# Reading a nanobody's interface with RraB

How does a small binder hold on to a surface that mixes exposed strands, helices and acidic side chains? Burying a charge costs energy unless it finds a partner, and backbone hydrogen bonds demand close alignment. That is the problem posed by this site on RraB, the ribonuclease E inhibitor from Pseudomonadota.

The target: MARDYEQFPDDENGDVLFRMMEHGDNLSKRREVNFSVVFPTDEAALEFAVHLLKNGQKVSLSPNEVTAHPNMIPSHENITGYENLLATDAAKWDGRNDGWGSFQQD

The starting nanobody, 113 residues long: EVQLVESGGGVVQPGGSLRLSCVASRITYSFFRMAWYRQTPGNQRDWLATISARGSTRYADSVKGRFTVSRDNAKNTVYLQMNSLRPEDTALYYCRDKLLDYWGQGTLVTVSS

A model of the two together, with the target as the first chain:
Amino acid sequence: MARDYEQFPDDENGDVLFRMMEHGDNLSKRREVNFSVVFPTDEAALEFAVHLLKNGQKVSLSPNEVTAHPNMIPSHENITGYENLLATDAAKWDGRNDGWGSFQQD
Amino acid sequence: EVQLVESGGGVVQPGGSLRLSCVASRITYSFFRMAWYRQTPGNQRDWLATISARGSTRYADSVKGRFTVSRDNAKNTVYLQMNSLRPEDTALYYCRDKLLDYWGQGTLVTVSS
């Protein structure tokens, strides 16, 4: 099957999304997508978690790590846009994205 | 159904090697990030190794230099290469997805003469 590079751009997220579709994931369905951001200290992670909560985001906190749980259609634009938002906001606490994942939808 | 499935356990002699696999189905990661744990009867699960989404690895002192974690993102698989095995490495080995807080069922490793 030929890859639609408009839906699945030639980058890391495009590769992942194409693989999700190849494995039977129904990418038109909304689901919770989980994004990890890691920090140099527990204190930085806590401050970032509070920042996200103040902006209405659903979050989980663990040592040195915040996970955001937005509900979205996992288009390349939505995934990449949210990753970029997290990276930008986390920069003041020296945070870095550490991947995303979701449960497959039928 | 969502599953994390460990495999590759077995019986080996001291000094031997095994390669464990952890395969995810119906769950996807942008980069496959996992941690390995092991458990003996009556004890808590002990952390052994972690691979992050960026590919950095960390190891418990008890296994550093003997165990290596690696991954194959295209196959949704993480590996634990175990070398120079000792009788005290006998345990049930688990992979864990901390991002979605999910555990596999475990694979048994027995190290004995």

All structures and binding outcomes here come from a computational model, with nothing measured. Numbering runs sequentially along each chain, without an antibody scheme. Each round changes the best binder so far, called the reference.

## CDR2 and CDR3 against the strands

In which direction does S52W push binding? Upward, the model predicts. In CDR2, Ser52 only grazes the target's Asp98, whereas tryptophan packs against it, probably filling space that serine leaves open. The binder's Arg33 gives up a hydrogen bond to that aspartate's backbone, but CDR3 gains packing. This variant becomes the reference.

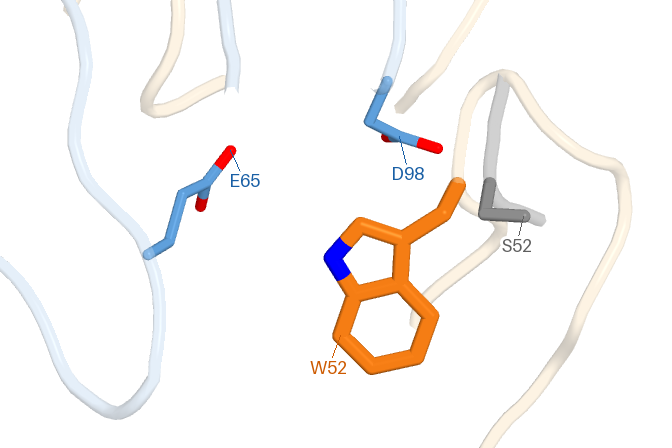
S52W beside Glu65 and Asp98, with the old side chain gray, the new one orange and target residues blue. The close-ups each come from a single predicted structure, whose polar contacts are dashed; a bond that most other predictions lack is treated as absent in the text.

Does pairing W52S with L100F enhance binding? No, predicted binding falls sharply. The pair removes the new tryptophan and enlarges CDR3's Leu100, which lies against the target's Asn34, Ser102 and Phe103. No reliable pose emerges to explain the loss, and the reference stands.

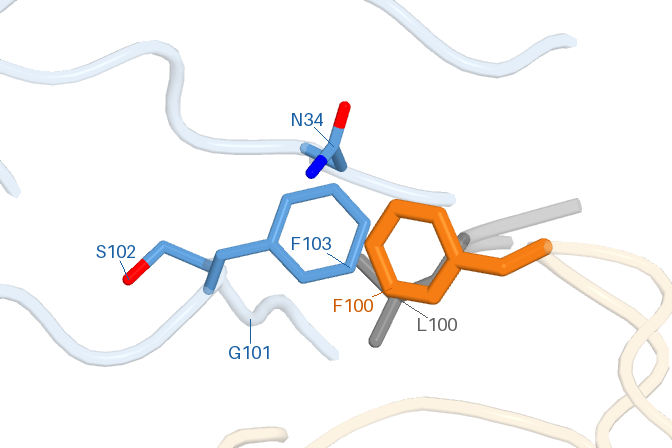
L100F near the target's Asn34, Gly101, Ser102 and Phe103.

Is binding diminished by L99R? Yes, in the prediction. CDR3's Leu99 rests on the target's Asn34, Phe35, Ser36 and Trp100. Arginine merely brushes Asn34 and Gly101, and the neighboring Leu100 also loses packing. A long, charged side chain seems ill suited to this uncharged patch, so leucine stays.

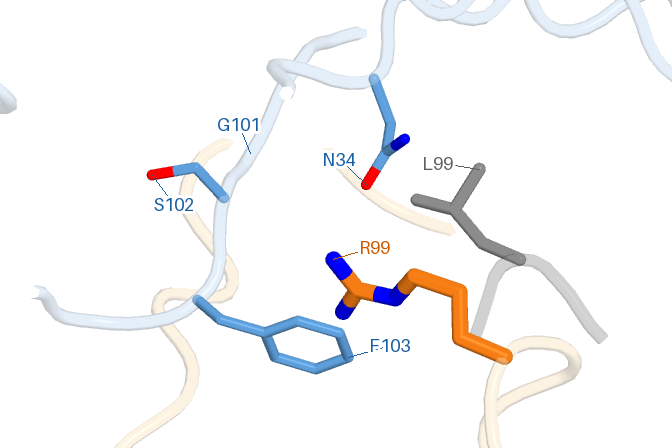
L99R near the target's Asn34 and Gly101 to Phe103, with the old binder laid onto the new pose.

## In and around CDR1 and CDR3

Is a variant with F32L and Y102D worth synthesizing for tighter binding? Likely so, since predicted binding improves. Neither CDR1 position 32 nor CDR3 position 102 touches the target steadily, before or after, and the binder's Leu99 actually loses some packing. The contacts do not explain this gain. Both changes enter the reference.

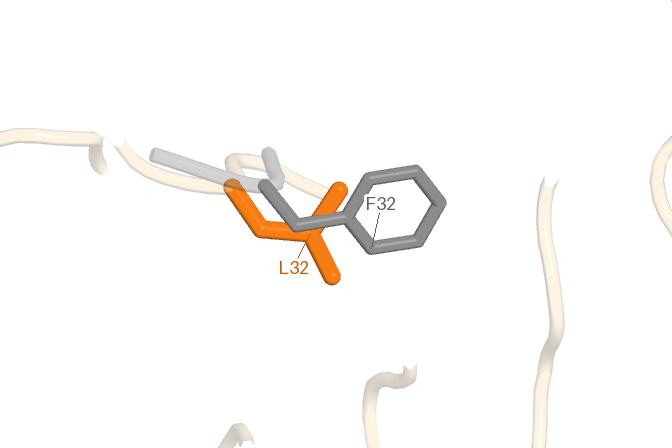
F32L, with no target residue close enough to be drawn.

What do R33W and L99R together do to binding? They severely impair it in the model. CDR1's Arg33 forms salt bridges with the target's Glu65 and Asp98 and a hydrogen bond with Ser36, while Leu99 packs on the target's Asn34. The variant has no dependable pose, leaving each change's share unclear. Neither is kept.

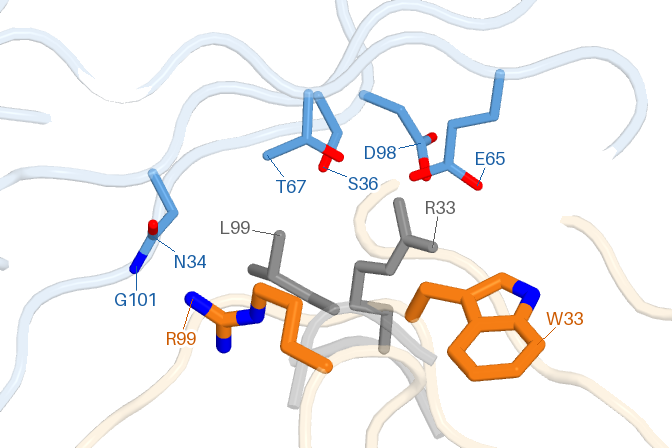
L99R and R33W laid onto the earlier pose, near target residues including Asn34, Glu65 and Asp98.

Do R54F and L100H make the association less stable? Yes, much less stable by prediction. In CDR2, phenylalanine removes a positive charge beside the target's Arg96, packs on Asn97 and Asp98, and retains the backbone hydrogen bond to Asp98. His100 keeps leucine's contact with the target's Phe103, adds Gly101 and bonds to the Ser102 backbone. These plausible contacts do not account for the drop, and both changes are discarded.

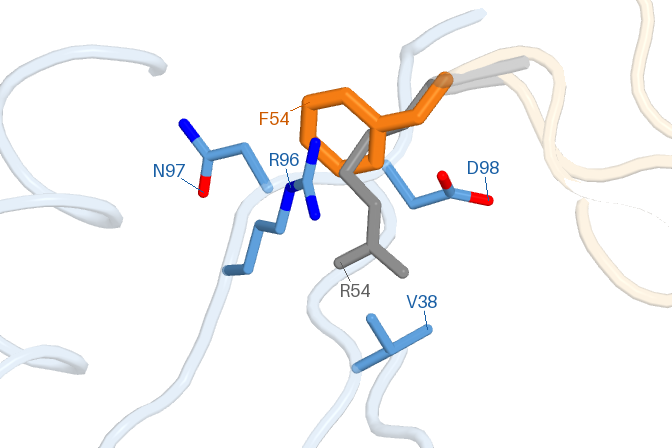
R54F beside the target's Val38, Arg96, Asn97 and Asp98.

Which way does L99R alone push binding in the present reference? Steeply downward, according to the model. Arginine packs on the target's Asn34 as leucine does, but the binder's Arg33 loses its links to the target's Ser36 and Asp98. The harm may therefore come from unsettling a neighboring interaction. Leu99 remains.

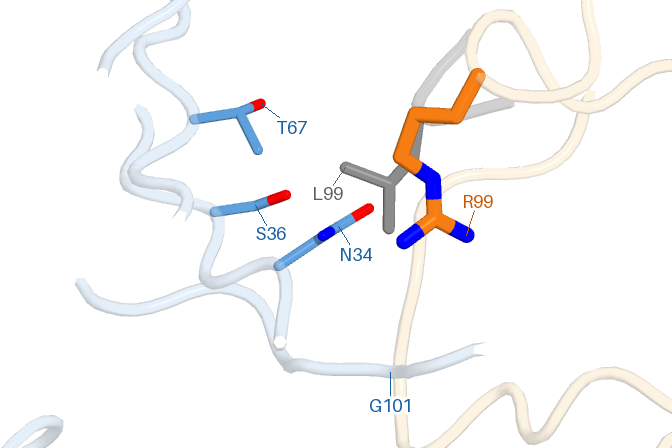
L99R among the target's Asn34, Ser36, Thr67 and Gly101.

Does R33W by itself enhance binding? No, it greatly reduces predicted binding. Tryptophan scarcely reaches the target's Glu65, and arginine's salt bridges and its hydrogen bond to Ser36 disappear. With this change isolated, the likely lesson is that a neutral ring cannot replace a positive charge between acidic groups. Arg33 stays.

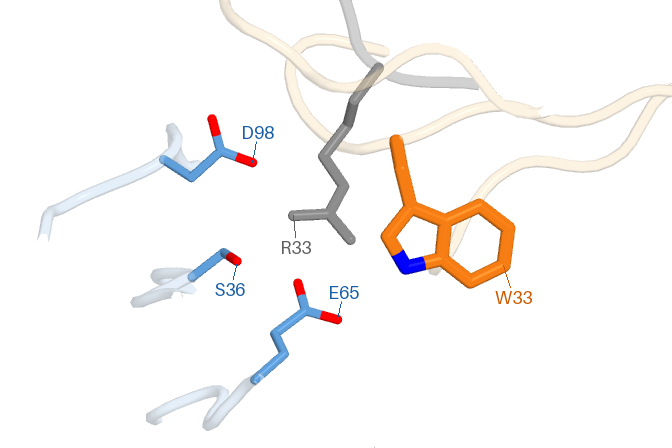
R33W near the target's Ser36, Glu65 and Asp98.

## CDR1 by the helices, and nearby CDR2

Is binding diminished by F31P with A53G? No, the model finds it enhanced. CDR1's Phe31 packs on the target's Glu12, while proline only skims Asp98 and Gly99. In CDR2, glycine gives up alanine's packing on Asp98 but keeps the backbone hydrogen bond.

The binder's Ser30 trades a hydrogen bond to the target's Trp100 for packing on Val16, and its Lys98 gains a bond to the target's Thr67. Smaller residues may let the loops settle better, though neither change can take the credit alone. Both are carried forward.

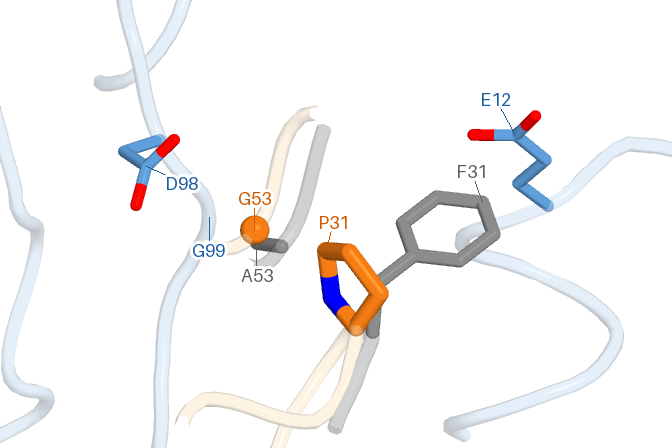
A53G and F31P near the target's Glu12, Asp98 and Gly99.

Is a variant with T28H and S56G worth making? Probably, as computed binding improves. CDR1's Thr28 packs on the target's Met20 and pairs backbones with Ser102. Histidine preserves both contacts, extends the packing to His23 and Gln104, and hydrogen-bonds to Gln104, as suits a polar ring.

CDR2 position 56 has no steady contact either way. Elsewhere, the binder's Ser30, Pro31 and Trp52 pick up the target's Asn13, Glu12 and Val38, respectively. Histidine is the likelier contributor, but it is not tested alone. The pair joins the reference.

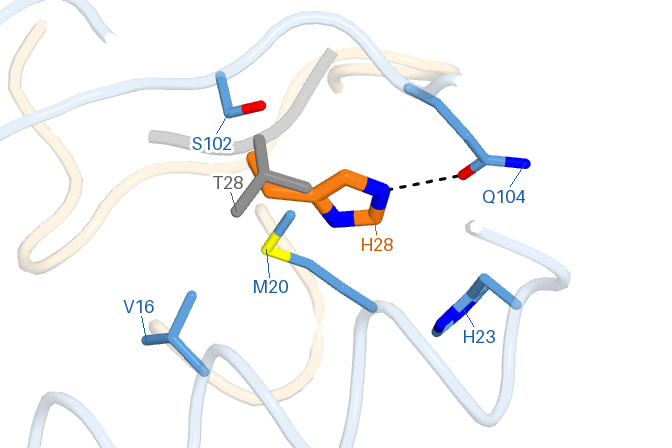
T28H among the target's Val16, Met20, His23, Ser102 and Gln104.

What do P31I and G55L do to binding? They weaken it greatly in the model. Ile31 loses proline's packing on the target's Glu12 and hardly meets Trp100. In CDR2, Gly55 grazes the target's Arg96 and Asp98, whereas leucine packs on Val38. The binder's Ser30 also lets go of the target's Asn13 and Val16, suggesting that CDR1 shifts away from the helix. The reference holds.

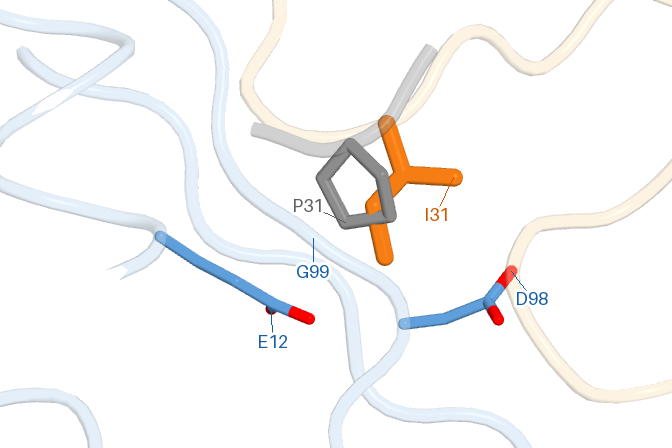
P31I near the target's Glu12, Asp98 and Gly99.

Do R26I and S30R destabilize the association? Yes, the predicted loss is large. In CDR1, Arg26 pairs backbones with the target's Gln104 and forms a salt bridge with Asp106, which isoleucine cannot do. Ser30 nestles among the target's Asn13, Val16 and Trp100, where arginine may be too bulky. Without a trustworthy pose these remain guesses, and neither change is kept.

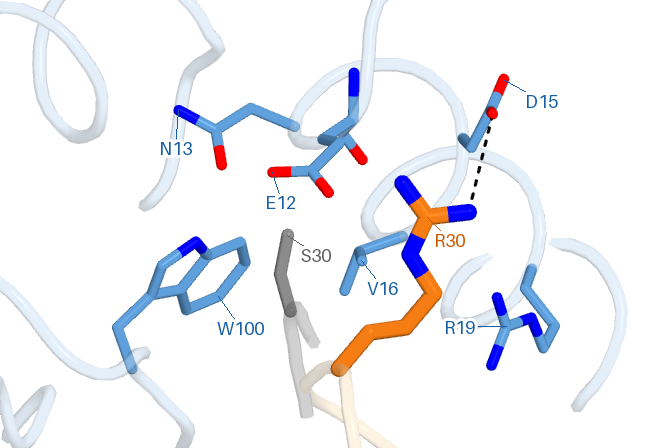
S30R near target residues including Asn13, Val16 and Trp100.

In which direction do S30L and G53A push binding? Far downward, the model says. Leu30 loses serine's contacts, including its backbone pairing with the target's Trp100, and just brushes Gly101. Ala53 regains packing on the target's Asp98, but the binder's Arg33 loses its salt bridge there and Trp52 leaves the target's Val38. The binder appears to sit differently, and the pair is dropped.

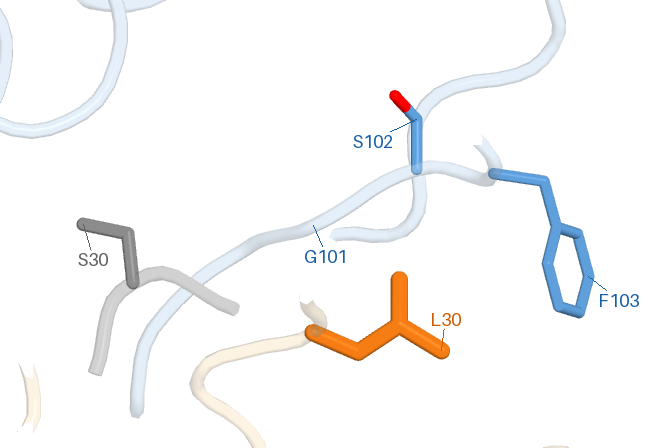
S30L near the target's Gly101, Ser102 and Phe103, with the old binder laid onto the new pose.

Does Y29W with S30R enhance binding? No, modelled binding is much weaker. CDR1's Tyr29 barely meets the target, while Trp29 bonds through its backbone to the target's Arg19. Arg30 keeps serine's partners and adds salt bridges to the target's Glu12 and Glu83.

However, the binder's Pro31 loses its packing on Glu12, and Arg33 and Trp52 again lose Asp98 and Val38 on the target. Local gains may come at the expense of the wider fit, so the reference stands.

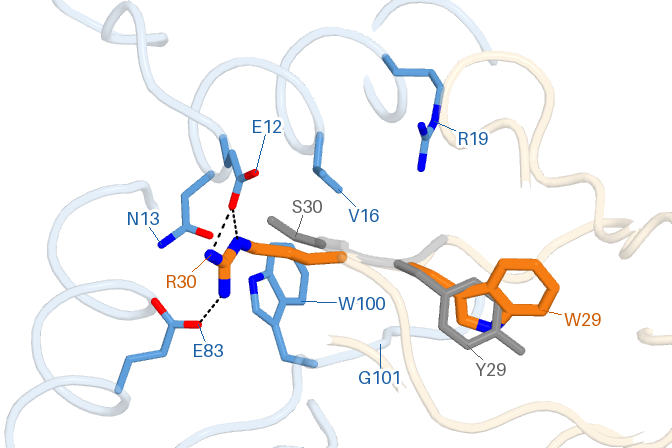
S30R and Y29W near target residues including Glu12, Arg19, Glu83 and Trp100.

## Charged contacts across the interface

Is binding diminished by R26K with L99I? Yes, it is predicted to weaken. Lys26 keeps the backbone pairing with the target's Gln104 but misses the Asp106 salt bridge, perhaps because lysine has a shorter reach. Ile99 packs on the target's Asn34 as leucine does, while the binder's Lys98 loses a hydrogen bond to the target's Ser62. Neither change is adopted.

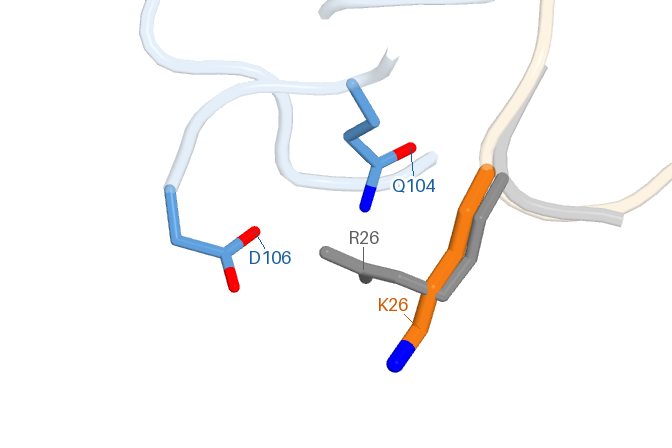
R26K beside the target's Gln104 and Asp106.

Is a variant with P31H and R33N worth synthesizing? No, it is expected to bind far worse. His31 hydrogen-bonds to the target's Glu12, where proline packs. Asn33 reaches the target's Glu65 and Asp98, but with neutral hydrogen bonds in place of salt bridges. The binder's Ser30 also loses the target's Asn13 and Val16. Lost charge pairing is a plausible cause, though not isolated here, and the reference is retained.

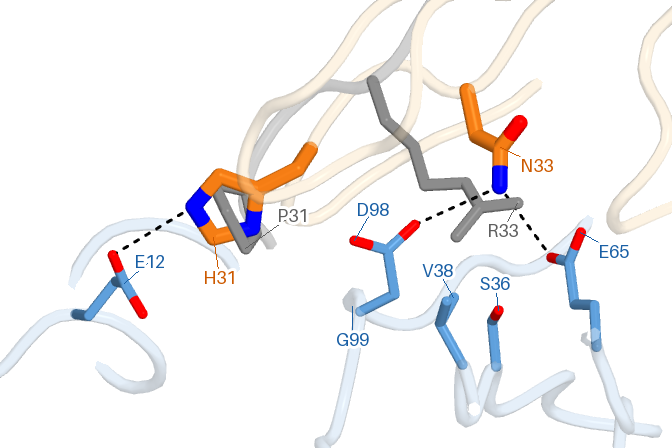
R33N and P31H near target residues including Glu12, Glu65 and Asp98.

## What the predictions favor

The best design carries T28H, F31P, F32L, S52W, A53G, S56G and Y102D. Its predicted binding is far better than the start's, with a confidently modelled interface.

Its sequence: EVQLVESGGGVVQPGGSLRLSCVASRIHYSPLRMAWYRQTPGNQRDWLATIWGRGGTRYADSVKGRFTVSRDNAKNTVYLQMNSLRPEDTALYYCRDKLLDDWGQGTLVTVSS

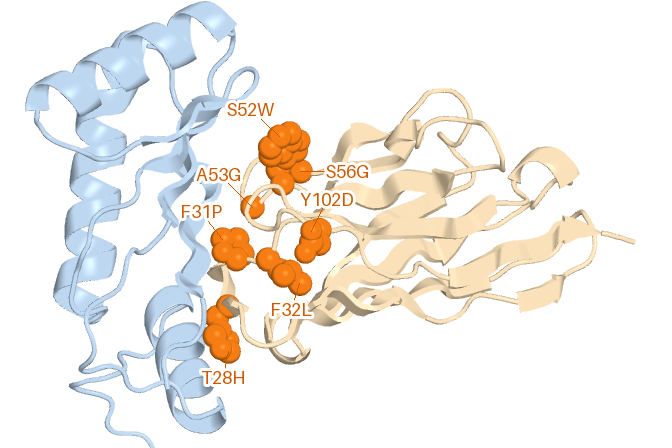
The final complex, with the target pale blue, the binder pale orange and the changed side chains as orange spheres.

The predictions favor positive charges facing the target's acids. Arg33 between Glu65 and Asp98 has the clearest support. In the final model, the binder's Arg26, Arg54 and Lys98 also pair with the target's Asp106, Glu12 and Glu65, respectively.

They favor a CDR1 whose backbone bonds to the target's Trp100, Ser102 and Gln104, with a polar ring at binder position 28 and compact residues at 30 and 31, though these preferences come from paired changes. CDR2 does well with tryptophan at 52, against the target's Val38 and Asp98, and glycine at 53. In CDR3, leucines at 99 and 100 cover the target's Asn34 and Phe103.

The changes to avoid are arginine at binder position 99, loss of the charge at 33 and, more tentatively, bulk at 30. A new contact is a poor guide on its own, because several variants gain one while losing established contacts elsewhere, and their predicted binding falls.